# Fitting a nanobody to dihydrofolate reductase

An enzyme's substrate cleft poses a problem of mixed chemistry. Greasy surfaces lie beside charged and polar groups, and a binder that strips water from the polar ones must offer something in return. Here the target is dihydrofolate reductase from Periweissella, and the binder is a nanobody.

Target sequence: MIKLIWAEAHNHVIADKGDIPWKLPADQQFFKQLTLNHPIVFGRNTLLSFRGRPLPKRTNIVLSHDTKLEVPAGFTLMHSIEEVMAFAKAQNDDLYVIGGKGIYQSFMPYADELIVTEIDADISGDTQMDAIDLDTWQVVNRVVGTVDEKNIYPHIFKTYQRK

Starting nanobody: EVQLVESGGGVVQPGGSLRLSCAASGFTISSFFLYWYRQAAGIERELIASIDPDRLILYVDSVKGRFTISRDNSENTMYLQMNSLRAEDTGLYYCTAARPRRARFEQDPPEYWGQGTLVTVSS

Backbone model:
């Protein structure tokens, strides 16, 4: 399956200046648990967030049409969506699309699931996802996250599937 | 090139104290996550203490109140003060460091490791 995973605040904010403008450790743990032992795919701008260190126990796939792009050791460069999907199909495995916005948009026509952390907070950002088309997508799972001293924002983990 | 060099290990009786030092080179420690790991014989390496760039400190329960992690940015050095040592504290102690990842990504495992310094607590 092809799964898009992101976290958003009010007004679908997902980033500010190339980074997440909040800290939510529960969401970091959720992301790790879901993606562990699966291939992950992301764009060159998201690659900067790795600080040269691939996420362990995952195939770290950079998608870029730039054939001259060099990636650090432990990353796999691919040049097309078809190449990435063929890799995941050959592994008989779920593919996690982890951003940024342009990569989410490119994979949306092929996605089987959207896994969205909704953060109930007004947080300023320069990058927003489009609203999910509820004529196409339906919520199939909803888990309310626990608010505590480390996780100060109310949050809900939602999974969408195509109708 | 990043290097981490531990010192201060040795043999001590139960209830005793040791201070471990970790001298860093090739980076400025102020911008890195710093960790102490330990490894007892036949067991996997375990995280025991961490200090982040903003000086947030975390300890595992087994060392809380007995161990103190600190950093001296002017000497580019991290320390572990170990008090009230127990036989269970015997092991190889590693200084480790990582550049912070951004986004929703986890920080472990550390990317840089020292060679370790041996601490033996024997009755």
């Amino acid at each position: 399956m092809i799964k898009l995973i992101w976290a958003e605040a009010h007004n679908h904010v997902i980033a500010d200046k190339g980074d997440i403008p909040w800290k939510l450790p529960a969401d970091q743990q959720f992301f790790k648990q879901l993606t562990l032992n699966h291939p992950i795919v992301f764009g060159r701008n998201t690659l900067l967030s790795f600080r040269g260190r691939p996420l362990p126990k995952r195939t770290n796939i950079v998608l870029s049409h730039d054939t001259k792009l060099e990636v650090p050791a432990g990353f796999t460069l691919m040049h097309s969506i078809e190449e990435v999907m063929a890799f995941a199909k050959a592994q008989n495995d779920d593919l996690y699309v982890i951003g940024g916005k342009g990569i989410y948009q490119s994979f949306m026509p092929y996605a089987d699931e959207l896994i969205v952390t909704e953060i109930d907070a007004d947080i300023s950002g320069d990058t927003q996802m489009d609203a999910i088309d509820l004529d196409t997508w339906q919520v199939v799972n909803r888990v309310v996250g626990t608010v505590d001293e480390k996780n100060i924002y109310p949050h809900i983990f939602k999974t969408y599937q195509r109708k | 090139e990043v290097q981490l060099v531990e010192s201060g290990g040795g043999v001590v009786q139960p209830g005793g104290s040791l201070r471990l030092s970790c001298a860093a080179s090739g980076f400025t420690i102020s911008s890195f996550f710093l960790y102490w790991y330990r490894q007892a014989a036949g067991i996997e390496r375990e995280l025991i203490a961490s200090i982040d760039p903003d000086r947030l400190i975390l300890y595992v329960d087994s060392v809380k109140g007995r161990f103190t992690i600190s950093r001296d940015n002017s000497e580019n050095t991290m320390y572990l003060q170990m008090n009230s040592l127990r036989a269970e504290d015997t092991g190889l102690y590693y200084c480790t460091a990582a550049r912070p990842r951004r986004a929703r990504f986890e920080q472990d495992p550390p990317e840089y490791w020292g060679q370790g310094t041996l601490v033996t607590v024997s009755s």

Every structure and every verdict on binding comes from modeling and scoring the interface, with nothing measured. Numbering is sequential along each chain, without an antibody scheme. Each round mutates the template, meaning the best design so far.

## Round 1: P53R

P53R, in CDR2, is computed to be favorable. The starting nanobody cannot be placed reliably on the target, so there are no earlier contacts to compare. The arginine forms a salt bridge with target D16 and lies against target P21. That charge pair may anchor the loop, though removing proline could also relax its backbone. This variant becomes the template.

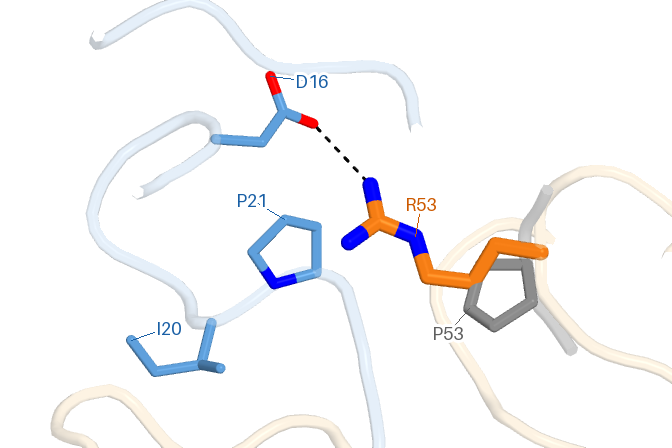
P53R near target D16, I20 and P21, with the old binder laid onto the new pose, the old side chain gray, the new one orange and target residues blue. The close-ups each come from a single predicted structure, whose polar contacts are dashed; the text follows the consensus of the predictions, so the two can differ.

## Round 2: L56I and A98E

Together, L56I in CDR2 and A98E in CDR3 are far superior by the score, and both are kept. Binder residue 56 rests on target Y153 before and after. Where alanine only grazed target K23, glutamate packs against it and forms a salt bridge. That lysine loses its bridge to binder E111 and now has the like-charged binder R101 nearby. The new charge pair is a plausible explanation, but neither mutation is tested alone.

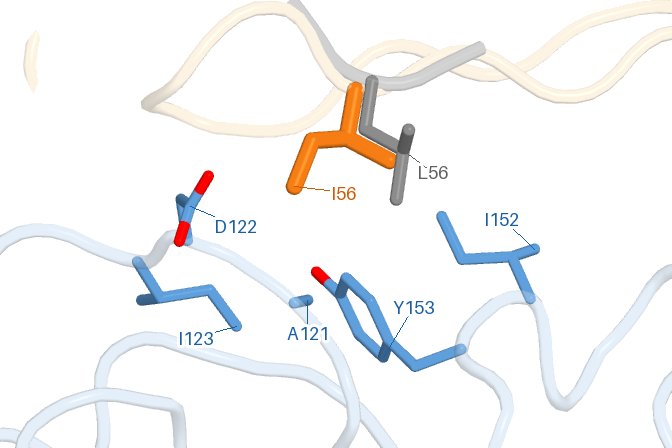
L56I beside target I123, I152 and Y153.

## Round 3: D54E and R99Y

D54E in CDR2 with R99Y in CDR3 is computed to be strongly unfavorable, so the template stands. The aspartate packs against target I123 and hydrogen-bonds to target S124, including its backbone. Glutamate, one carbon longer, loses the packing and the backbone bond. Tyrosine removes a positive charge from near target R51 but merely brushes target D19. Poorer fit at 54 may outweigh that relief, although either mutation could be responsible.

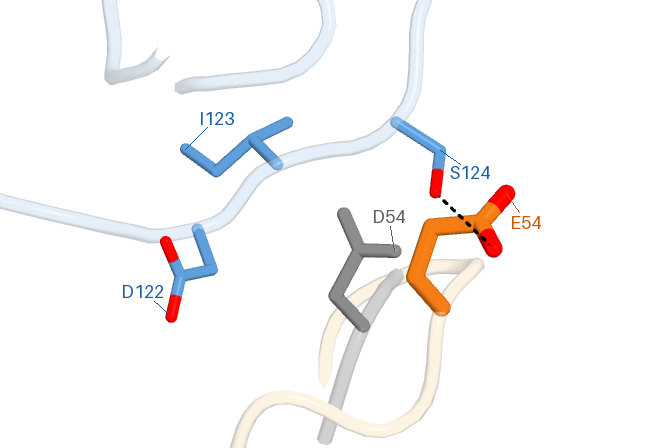
D54E beside target D122, I123 and S124.

## Round 4: L58G

By the score, L58G in CDR2 is superior, and it carries forward. Leucine lay against target E149 and I152, whereas glycine hardly reaches the latter. Binder D54 also loses its packing on target I123. In exchange, framework residues L47 and V60 meet target K150 and E149, respectively, and binder S50 hydrogen-bonds to the E149 backbone. Removing the side chain apparently lets this face settle closer.

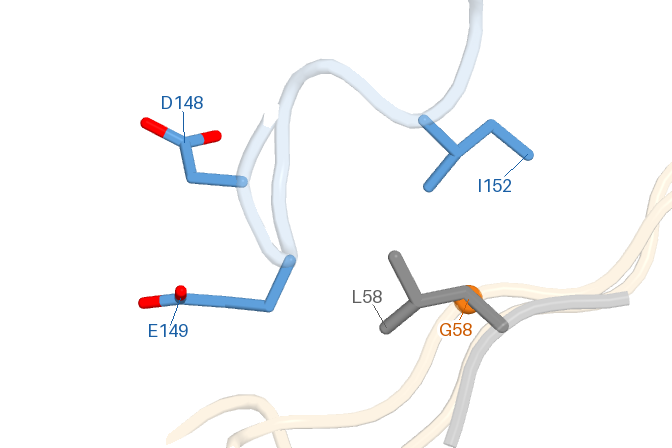
L58G near target D148, E149 and I152.

## Round 5: Y35H and E106L

The pairing of Y35H in CDR1 and E106L in CDR3 is computed to be favorable and enters the template. Either residue at 35 only skims target K23. Position 106 trades a salt bridge with target R51 for a backbone hydrogen bond to target Q28, while binder R104 loses its own backbone bond to that glutamine. Binder D54 gains packing on target S124, and binder S50 loses its hydrogen bond. These exchanges do not clearly explain the gain.

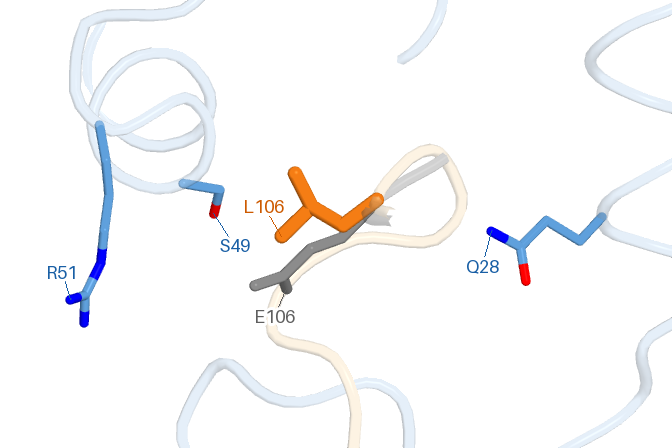
E106L with target Q28, S49 and R51.

## Round 6: A103V and F105V

A103V and F105V, both in CDR3, give a design that is inferior by the score and is set aside. The phenylalanine fills a largely hydrophobic pocket formed by target F31, T46, F50, L55 and I98. Valine retains only L55 of these, adding a backbone hydrogen bond to target Q28. At 103, valine packs against target S49 and F50, where alanine made little contact. The emptied pocket probably costs more than this returns.

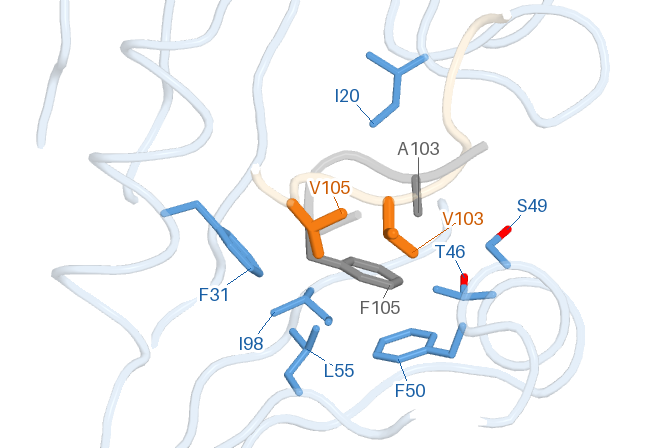
F105V and A103V among target F31, T46, S49, F50, L55 and I98.

## Round 7: F105L

On its own, F105L is computed to be strongly unfavorable and is dropped. Leucine still reaches target F31, F50 and L55 but misses T46 and I98, and binder R104 loses its hydrogen bond to target T117. Hydrophobicity alone seems insufficient, as though the pocket needs the ring's reach and flat shape. The smaller valine cost less in round 6, but its accompanying mutation prevents a direct comparison.

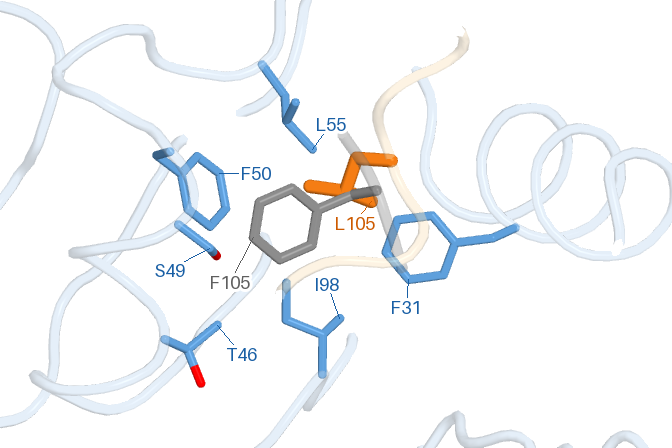
F105L among target F31, T46, F50, L55 and I98.

## Round 8: R53V

R53V in CDR2 is far inferior by the score, so arginine stays. In the template it bridges to target D16, packs against P21 and hydrogen-bonds to the S124 backbone. Valine manages only a glancing contact with that proline, and new hydrogen bonds from binder S50 and R104 do not compensate. Since arginine outranks both proline and valine, its length and charge probably matter beyond any freeing of the backbone.

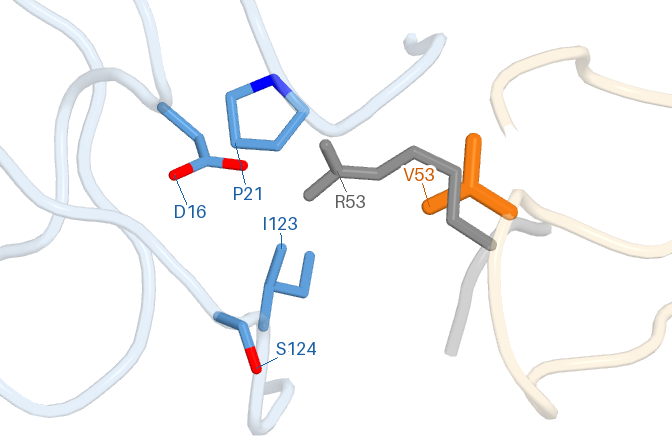
R53V near target D16, P21 and S124.

## Round 9: P100L and R101I

Combining P100L and R101I in CDR3 is computed to be highly unfavorable, and neither is kept. Position 100 shifts from target D19 to P21, W22 and K23. Position 101 gains packing on target D19 and R51 but loses Q28 and a main-chain hydrogen bond with I20. Binder R104 also loses target I5 and T117. This suggests a displaced loop, perhaps because proline no longer restrains it.

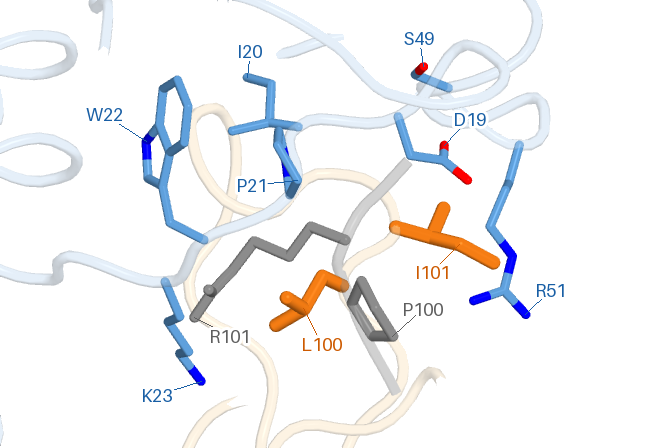
P100L and R101I alongside target D19, I20, P21, W22, K23 and R51.

## Round 10: D54M and R104Y

D54M in CDR2 plus R104Y in CDR3 is inferior by the score, leaving the template unchanged. The arginine reaches into the cleft, packing against target I5, W6 and F31, pairing with D27 and hydrogen-bonding to T117. Tyrosine contacts target I20, W22, D27 and Q28 but cannot supply the salt bridge. Methionine preserves the packing at 54 without the hydrogen bonds to target S124. Lost polar pairing at either site could explain the decline.

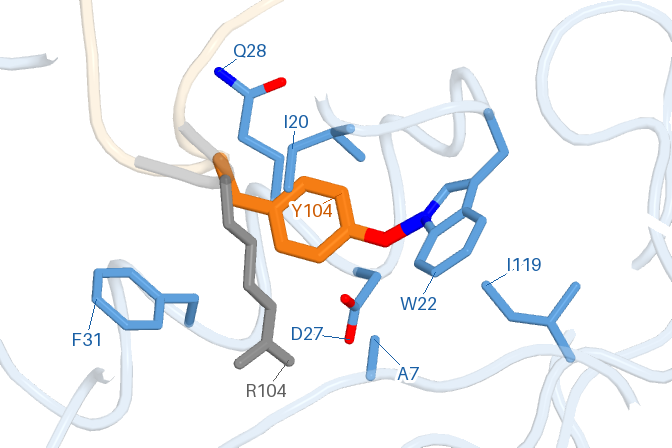
R104Y among target I20, W22, D27, Q28 and F31.

## Round 11: D52P and R104K

D52P in CDR2 with R104K is computed to be very unfavorable and is discarded. The template's D52 packs against and hydrogen-bonds to target Y153, while its R104 pairs with target D27. The variant has no dependable placement, so its contacts are unknown. Proline may distort CDR2, and lysine keeps the charge without arginine's broad hydrogen-bonding group, but their effects cannot be separated.

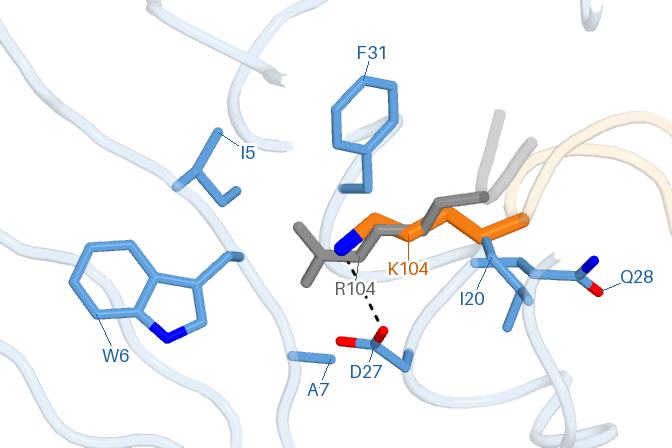
R104K with target I5, W6, D27 and F31.

## Round 12: E98Y and R104Y

With E98Y and R104Y in CDR3, the design is far inferior by the score, and the template holds. The mutations remove the salt-bridge partners of target K23 and D27 at these positions, and again no trustworthy arrangement emerges. R104Y did allow one in round 10, which hints that binder E98 matters, although the designs also differ at 54.

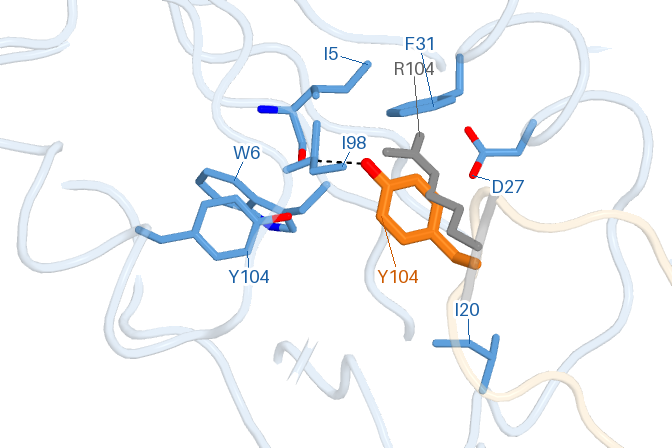
The binder's R104Y with target I5, W6, D27, F31 and I98.

## Round 13: R101Y and L106H

The CDR3 mutations R101Y and L106H are computed to be strongly unfavorable together and are not retained. Both positions keep their backbone hydrogen bonds, to target I20 and Q28 respectively. Tyrosine adds packing on target K23, while histidine meets target L55 and hydrogen-bonds to the backbone of the target's own R53. Only the packing of binder D54 on target S124 disappears, so the contacts do not account for so large a drop.

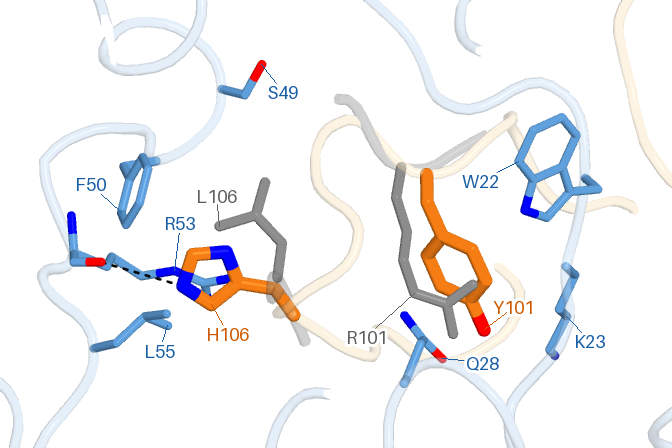
R101Y and L106H near target K23, Q28, R53 and L55.

## Round 14: F33M

By the score, F33M in CDR1 is far inferior, and phenylalanine remains. Its ring lies across target P21, W22 and K23. Methionine keeps the lysine and reaches target I152 but lets go of the other two. A flexible chain is probably a poor substitute for a rigid, flat face on this loop.

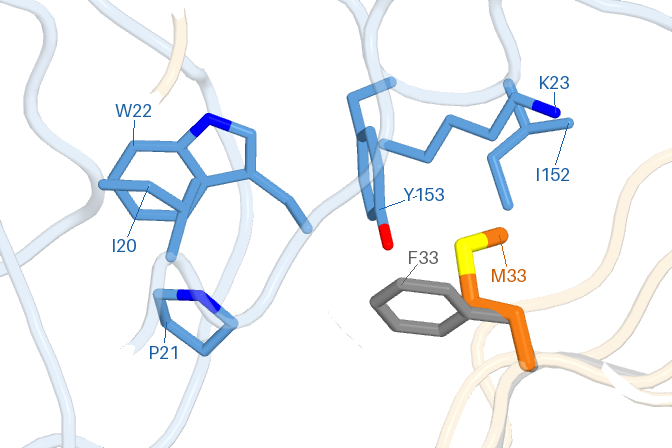
F33M beside target P21, W22, K23 and I152.

## Round 15: R102T and A103H

R102T with A103H, in CDR3, is computed to be highly unfavorable and is rejected. Threonine removes a like charge near target R51 and packs against target S49, while histidine meets both S49 and F50. However, binder R104 loses its hydrogen bond to target T117, and binder F105 loses target T46. The local gains may come at the price of unseating these neighbors.

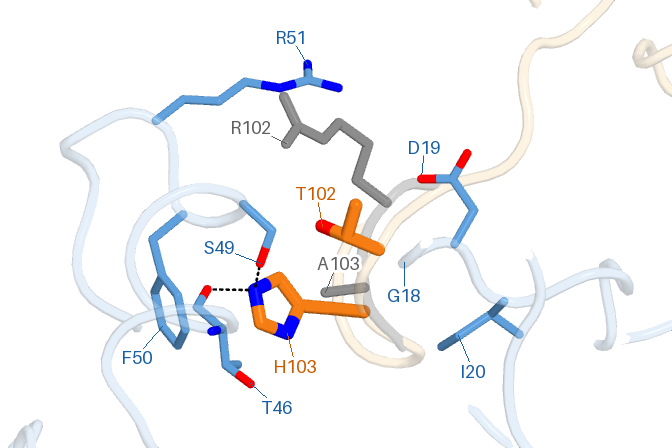
R102T and A103H near target T46, S49, F50 and R51.

## The resulting design

The best design is the template from round 5, carrying Y35H, P53R, L56I, L58G, A98E and E106L. It is far superior to the start by the score, and its interface is predicted with confidence.

Final sequence: EVQLVESGGGVVQPGGSLRLSCAASGFTISSFFLHWYRQAAGIERELIASIDRDRIIGYVDSVKGRFTISRDNSENTMYLQMNSLRAEDTGLYYCTAERPRRARFLQDPPEYWGQGTLVTVSS

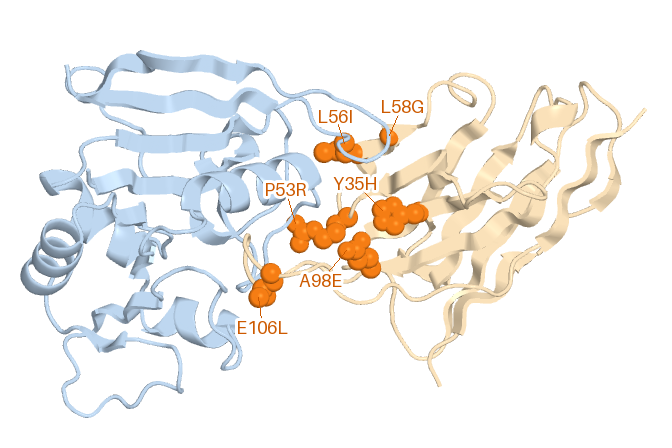
The whole final complex, with the target pale blue, the binder pale orange and side chains that differ from the start as orange spheres.

## What this target wants from a binder

The predictions favor aromatic rings at two binder positions, F105 in the hydrophobic pocket and F33 across target P21 to K23, along with a long, positive R53 facing target D16. Single mutations support all three, as well as glycine at 58, where the framework approaches the target.

Evidence from paired mutations is less direct. It favors binder R104 opposite target D27, E98 opposite target K23, and short hydrogen-bonding aspartates at 52 and 54 for target Y153 and S124.

The predictions argue against replacing those rings with nonaromatic chains, giving up those polar partners, or remodeling binder residues 100 to 103 for extra packing. Added contacts there, even with a repulsion relieved, accompany weaker predicted binding, often with R104 or F105 losing part of its hold on the cleft.